Client: My target is a ribbon-helix-helix CopG domain-containing protein from Streptosporangiaceae, and my binder is a nanobody, numbered sequentially.

Target: MASSEKRKDQTEDMATATEVDPVVQFGGRIPSSLRRRVRMAAVAQDKDAQDVLREALEQYLERHSF

Starting design: DVQLVESGGGLVNPGGSLRLSCAASGRTFRNHIMGWFRQAPGKEREFVVAISRSGSTLDAVSLEGRFTISRDNAKNTVYLQINSLRPEDTAVYYCASVRSKSPYLQFRPEGFEYWGQGTLVTVSS

In silico complex, binder last:
């Protein structure tokens, strides 16, 4: 579910020059088997592992209206 | 219509290093996931390492990072660097490929479409 109730997430674009959304370090500990599944997806789908993680996080946050 | 030719196998001492090469068909190389498998005498062919078109890699957990895959798109060649060789690494090494974006790829022999003839690596004991 895409939520338009999250209009505040676009406030940073109001009237200012477009800035690059900076990539930041985000960390956590996950099971090694999950990390391997991320790497499997990256190879099978021709993606960077960080892209797999980002897409998964985006889907979770969108689904939960954050 | 995809052709893969391995080279670089031979007899090496334990602790040594070896680089295997796999020459591949031109445009099919750039659109394929490339991988290495190996088959020791009396055993089933097993996954070693793979590399996607864009360079993402996966290696077998049991190999402890001693095996590194790379690709050179200008030369249509994929490489396998093997370090800290052990007698248990003695096997025929096979280059394999499958079309890119294979979302259900299992990293098993059944998931790869094209195979080279193999190159023998023997590690003396």
């Amino acid at each position: 579910m895409a939520s338009s109730e999250k209009r505040k997430d676009q406030t940073e674009d109001m009237a200012t020059a477009t800035e690059v959304d900076p990539v930041v370090q985000f960390g956590g500990r996950i099971p090694s088997s999950l990390r391997r599944r991320v790497r499997m997806a990256a190879v099978a789908q021709d993606k960077d592992a960080q892209d797999v993680l980002r897409e998964a996080l985006e889907q979770y946050l969108e689904r939960h209206s954050f | 219509d995809v052709q893969l030719v391995e080279s670089g196998g031979g007899l090496v001492n334990p602790g040594g290093s070896l680089r295997l090469s796999c020459a591949a068909s031109g445009r099919t190389f750039r659109n394929h996931i490339m991988g290495w498998f190996r088959q020791a005498p009396g055993k089933e062919r097993e996954f070693v390492v793979a590399i996607s078109r864009s360079g993402s890699t996966l290696d077998a957990v049991s190999l402890e990072g001693r095996f590194t895959i790379s690709r050179d798109n200008a030369k249509n060649t994929v490489y396998l660097q093997i370090n800290s060789l052990r007698p248990e690494d003695t096997a025929v090494y096979y280059c394999a490929s499958v079309r890119s974006k294979s979302p259900y790829l299992q990293f098993r022999p059944e998931g790869f479409e094209y195979w080279g003839q193999g190159t023998l690596v023997t590690v003396s004991s």

How does it sit?

Consultant: Nothing here has been made or assayed; all structures and outcomes are predictions. The nanobody covers a target helix, Arg36 to Gln45, and the loop from Asp46 to Lys47; residues I name outside 36–48 are the binder's. In CDR2, Ser52 and Ser54 hydrogen-bond to Asp46, Arg53 forms a salt bridge with it, and Leu58 lies against Arg36, Arg39 and Met40. Ile33 in CDR1 and Phe107 in CDR3 flank Val43. This is our initial baseline.

Client: What does S54M/S56W/L58R do in round one?

Consultant: The predicted effect is strongly negative, with no reliable pose. Met54 lacks the hydroxyl that suits target Asp46, and Arg58 brings positive charge toward Arg36 and Arg39. Either could hurt.

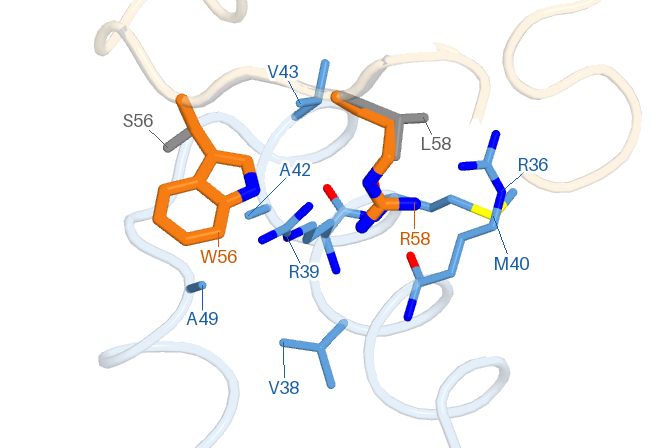
L58R and S56W overlaid on the earlier pose near Arg36, Arg39 and Ala42, with old side chains gray, new ones orange and target residues blue. These views use one predicted model apiece and draw its polar contacts as dashes; only those that persist from model to model count as bonds in the text.

Client: And A50G/S52T/R53D?

Consultant: Also strongly negative in the prediction, and no placement is convincing. Asp53 turns a salt bridge with target Asp46 into likely repulsion, while branched Thr52 may crowd Val43.

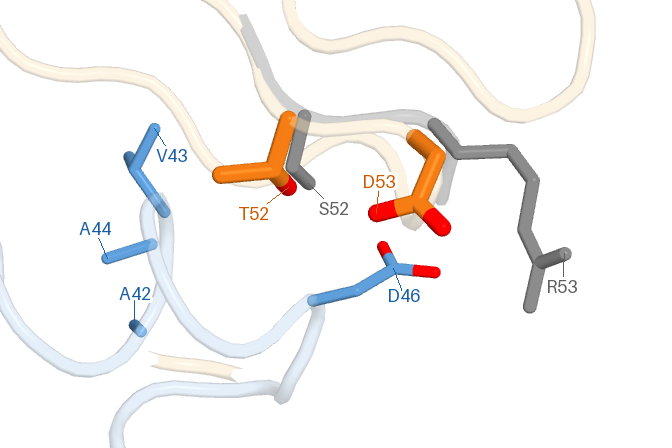
S52T and R53D overlaid on the earlier pose near target Val43 and Asp46.

Client: How about S52F/T57E/K101L?

Consultant: A large negative effect is predicted, without a dependable pose. Thr57 and Lys101 only graze the target, whereas Ser52 hydrogen-bonds to Asp46, which phenylalanine's ring cannot do.

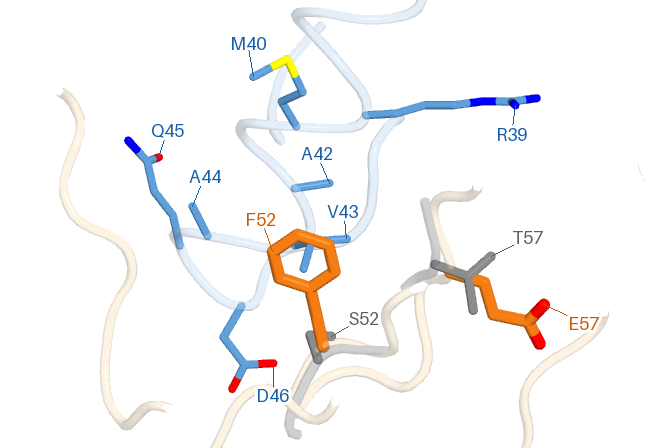
S52F and T57E overlaid on the earlier pose near target Arg39, Val43 and Asp46.

Client: What happens with S54K/S56R/L58N?

Consultant: The predicted effect is sharply negative, and the pose is uncertain. Positive charges near target Asp46 sound attractive, but probably cannot replace Ser54's short hydrogen bond and Leu58's nonpolar packing.

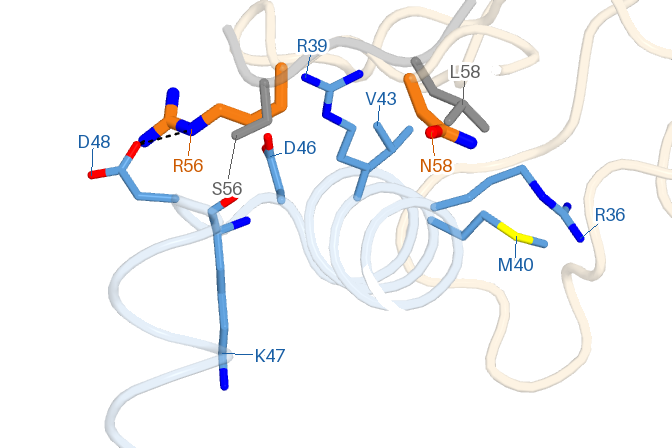
S56R and L58N with target Arg36, Met40 and Asp46.

Client: And N31L/S56N/K101R?

Consultant: Negative, by prediction. Ser56 rests on target Ala42 and bonds to Lys47's backbone; the other two contribute little contact. With no trustworthy new pose, the cause is unclear.

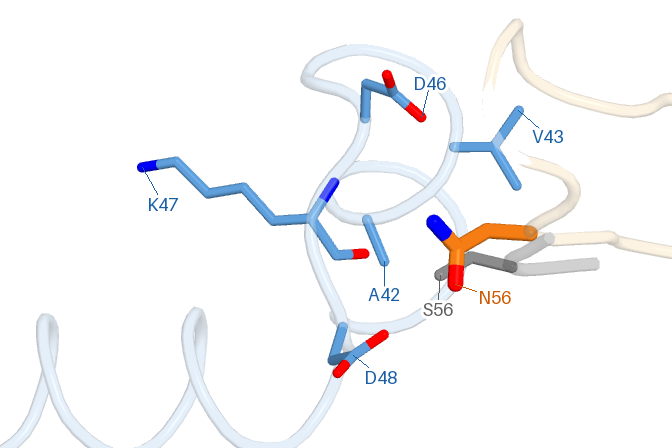
S56N beside target Ala42 and Lys47.

Client: What of I33V/S52H/S56T?

Consultant: The predicted effect is heavily negative, with no settled pose. Valine shortens the side chain covering target Val43 and Ala44, and histidine may be too large for Ser52's place.

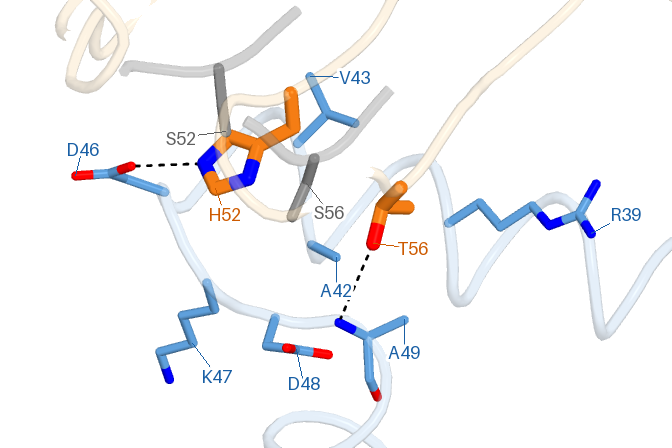
S52H and S56T near target Val43, Asp46 and Lys47.

Client: What does R30S/S100T/S102Q give?

Consultant: A positive predicted effect, so it becomes the baseline. Gln102 keeps serine's backbone bond to target Ala44, Thr100 begins to brush Ala44 and Asp46, and Leu105 now packs against Ala44. Position 30 makes no steady contact either way. CDR3 may simply fit the helix end better.

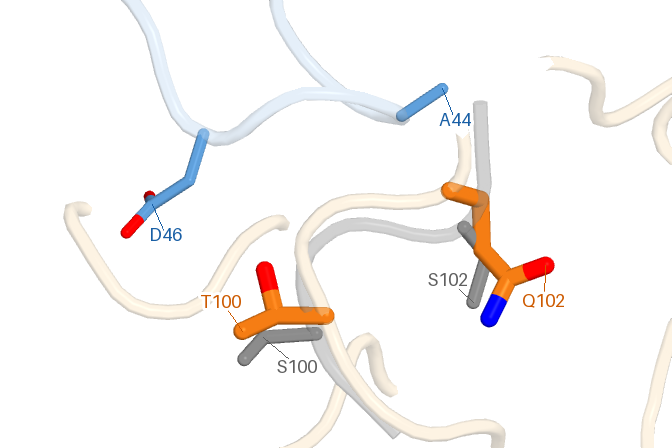
S102Q and S100T with target Ala44 and Asp46.

Client: And S56Y/D59P/K101R/P103G on that?

Consultant: The predicted effect is positive, and all four carry forward. Where Ser56 touched target Ala42 and Val43 and bonded to Lys47's backbone, Tyr56 spreads across Asp46, Lys47 and Asp48. Pro59 and Arg101 keep their predecessors' backbone bonds to Arg36 and Ala44. Gln102's bond moves from Ala44 to Gln45, which Thr100 also meets. Broader coverage may help, though no substitution can be credited alone.

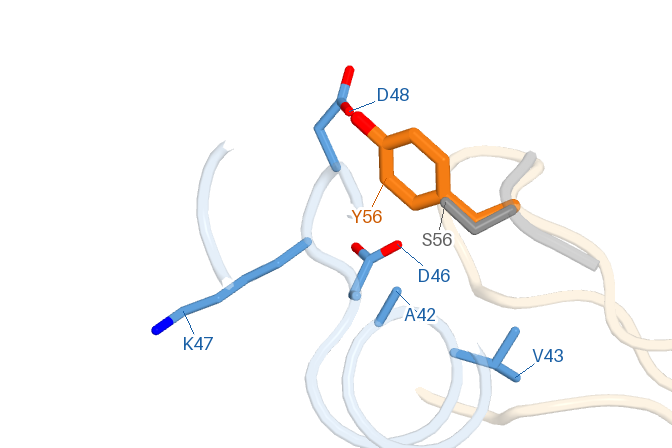
S56Y with target Asp46, Lys47 and Asp48.

Client: How does G55S/T100Y/L105P fare?

Consultant: Its predicted effect is negative. Tyr100 leaves target Gln45 to reach Asp46 and Val43's backbone, and Pro105 still meets Ala44. But Arg101 and Gln102 lose their backbone bonds, suggesting that CDR3 is displaced.

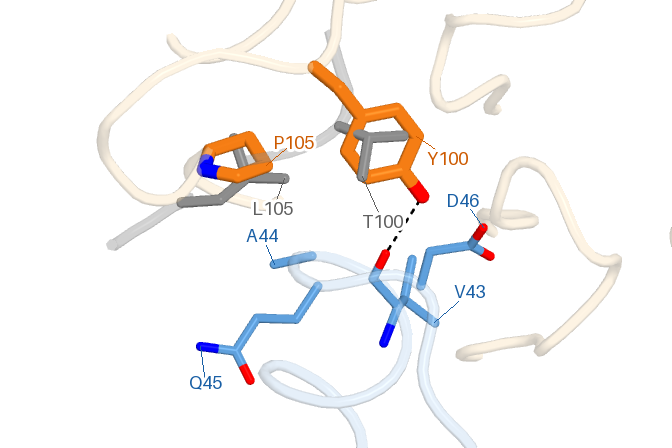
T100Y and L105P near target Val43, Ala44 and Asp46.

Client: And I33R/S52K/T57L?

Consultant: Strongly negative is the prediction, with no credible pose. Long, charged side chains replace Ile33 and Ser52 beside target Val43, where burying them would probably be costly.

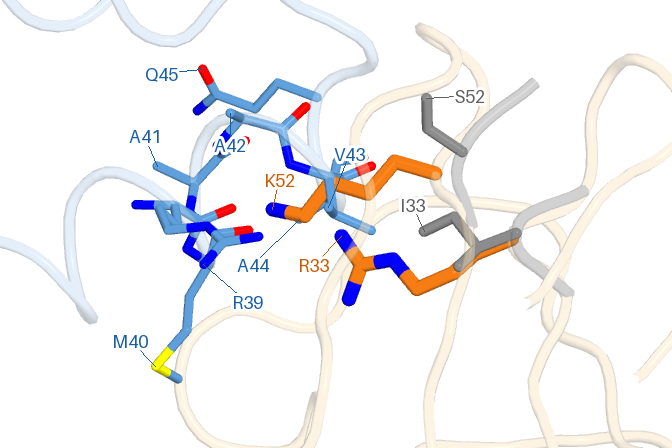
S52K and I33R overlaid on the earlier pose near target Val43 and Ala44.

Client: What about S52Y/G55L/F107L?

Consultant: The predicted effect is very negative, leaving the placement unresolved. Tyrosine retains a hydroxyl, but likely holds it too far out to copy Ser52's bond to target Asp46. Leu107 also offers Met40 and Val43 less surface.

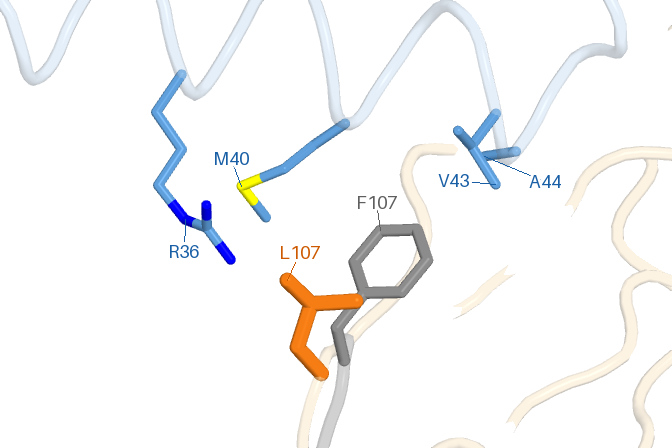
F107L overlaid on the earlier pose near target Met40 and Val43.

Client: And Y56K/R101K/Q102E?

Consultant: This round is predicted to be negative, even though Lys56 adds salt bridges to target Asp46 and Asp48. Lys101 loses the backbone bond to Ala44, Ile33 leaves Val43, and Thr100 leaves Gln45. Exposed salt bridges may not repay those losses.

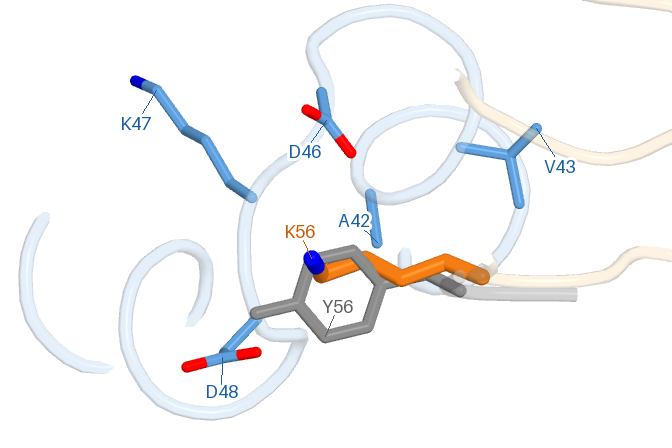
Y56K near target Asp46 and Asp48.

Client: What comes of R53Q/Q106G/G111E?

Consultant: A positive effect is predicted, making this the baseline. Gln53 gives up the salt bridge and only skims target Asp46, Gly106 grazes Met40, and Glu111 has no steady contact. The contacts don't explain the gain, but that bridge appears dispensable.

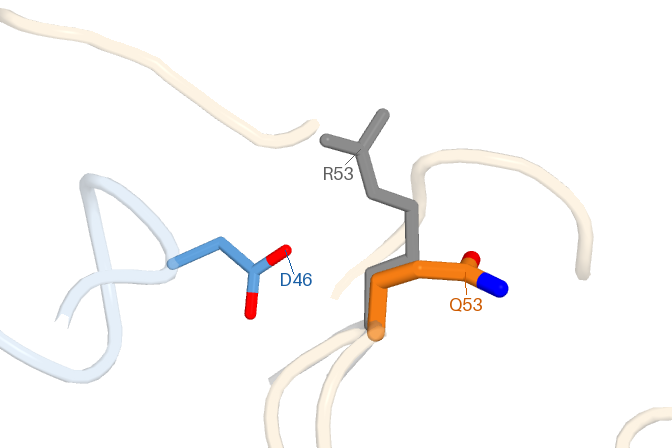
R53Q beside target Asp46.

Client: And I33Y/S54G/R101S?

Consultant: The predicted effect is strongly negative, and no reliable pose emerges. Tyr33 may overfill the space by target Val43 and Ala44, while Gly54 has no hydroxyl for Asp46.

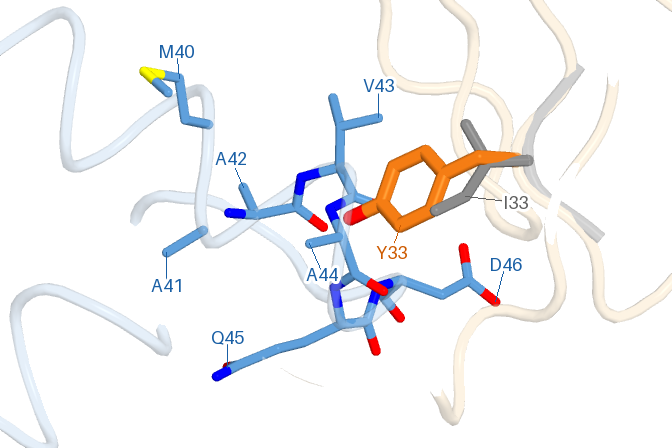
I33Y overlaid on the earlier pose near target Val43 and Ala44.

Client: How about Y56E/R101M/F107L?

Consultant: It has a large negative predicted effect and no convincing pose. Glu56 puts an acid where tyrosine lay against target Asp46 and Asp48, so repulsion is plausible, alongside the loss of Phe107's ring.

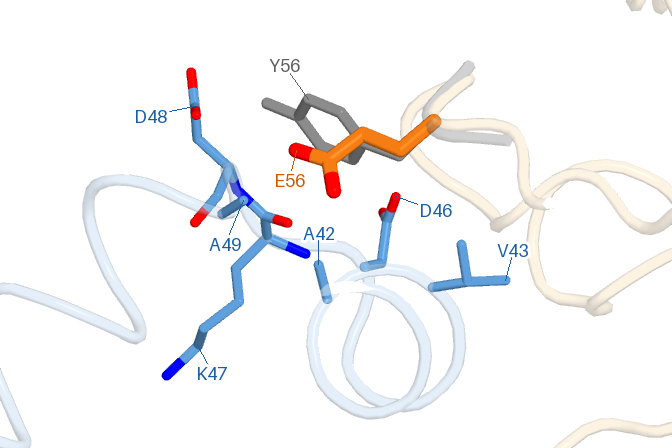
Y56E overlaid on the earlier pose near target Asp46 and Asp48.

Client: What does L58M/P59Y/R101Y/G103Y do?

Consultant: The prediction is strongly negative. Met58 keeps leucine's partners, and Tyr59 and Tyr101 keep their backbone bonds. Yet the pose shifts: Thr57 loses its backbone bond to target Arg39, Thr100 its packing on Gln45, and Gln102 its bond there. The added bulk may be responsible.

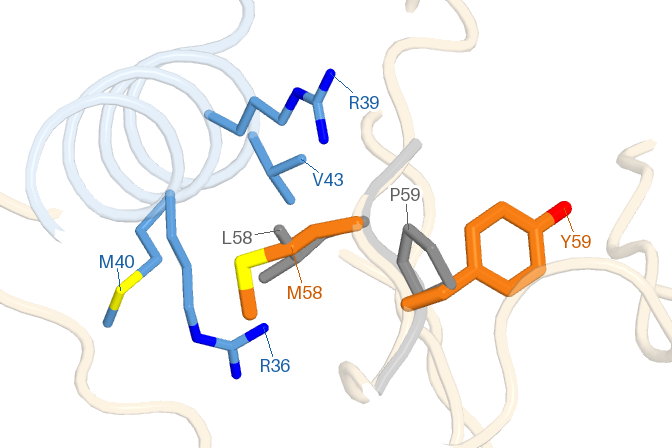
L58M and P59Y near target Arg36, Arg39 and Met40.

Client: And Q53R/Y56N/Q102S?

Consultant: Here the predicted effect is negative. Arg53 does not recover its salt bridge. Asn56 trades tyrosine's packing for hydrogen bonds to target Asp48 and Lys47's backbone, and Ser102 bonds to Gln45 without packing against it. Lost surface may outweigh the new bonds.

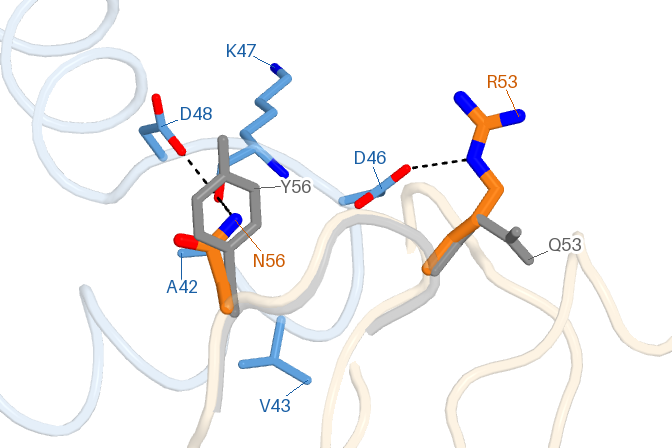
Y56N and Q53R near target Asp46, Lys47 and Asp48.

Client: What of P59D/R101E/L105G/F107L?

Consultant: The predicted effect is steeply negative. Asp59 still bonds to target Arg36, and Leu107 still meets Met40 and Val43. However, Glu101 and Gly105 let go of Ala44, and the Gln45 contacts disappear, so CDR3 seems to lose much of its hold.

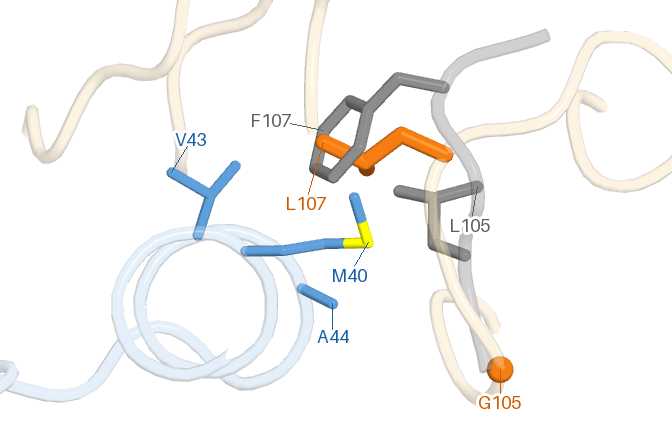
F107L and L105G near target Met40, Val43 and Ala44.

Client: And Q53G/P59D/Q102S/G106P?

Consultant: Strongly negative, as predicted effects go. Asp59 keeps the backbone bond to target Arg36, but Ser102 loses Gln45 entirely. Pro106 may constrain CDR3, though the contacts only partly explain so large a drop.

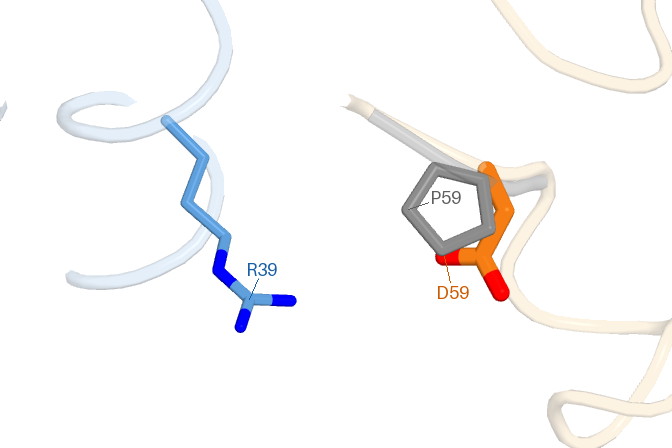
P59D near target Arg39.

Client: Which design comes out best?

Consultant: The baseline from round thirteen, combining R30S/S100T/S102Q, S56Y/D59P/K101R/P103G and R53Q/Q106G/G111E. Its predicted effect relative to the start is strongly positive, with moderate confidence in the interface.

Final design: DVQLVESGGGLVNPGGSLRLSCAASGRTFSNHIMGWFRQAPGKEREFVVAISQSGYTLPAVSLEGRFTISRDNAKNTVYLQINSLRPEDTAVYYCASVRTRQGYLGFRPEEFEYWGQGTLVTVSS

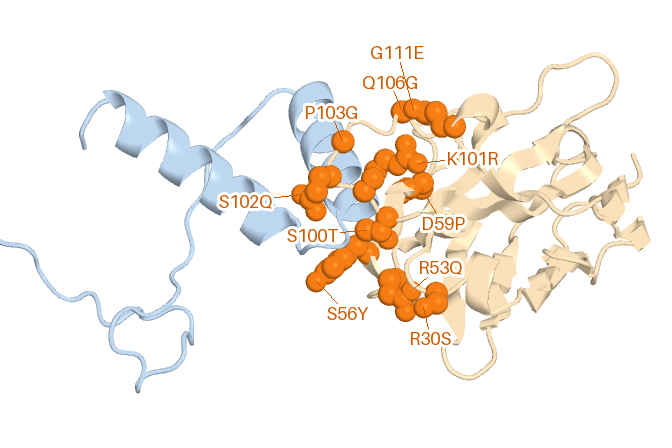
The final complex, with the target pale blue, the binder pale orange and side chains that differ from the start as orange spheres.

Client: So what does this target want?

Consultant: The predictions favor nonpolar cover for its helix: Leu58 over Arg36, Arg39 and Met40, with Ile33, Leu105 and Phe107 around Met40, Val43 and Ala44. They favor small hydroxyl side chains at binder positions 52 and 54, specifically serines, for Asp46, and a broad tyrosine at 56 across the target loop. Thr57, Pro59, Arg101 and Gln102 supply backbone hydrogen bonds, while Thr100 and Gln102 pack against Gln45.

Substitutions always came in groups, so individual roles are inferred. Still, the predictions argue against bulk at 52, charge or a large ring at 33, acids facing Asp46 and Asp48, and added salt bridges or hydrogen bonds that cost packing or CDR3's hold on the helix end.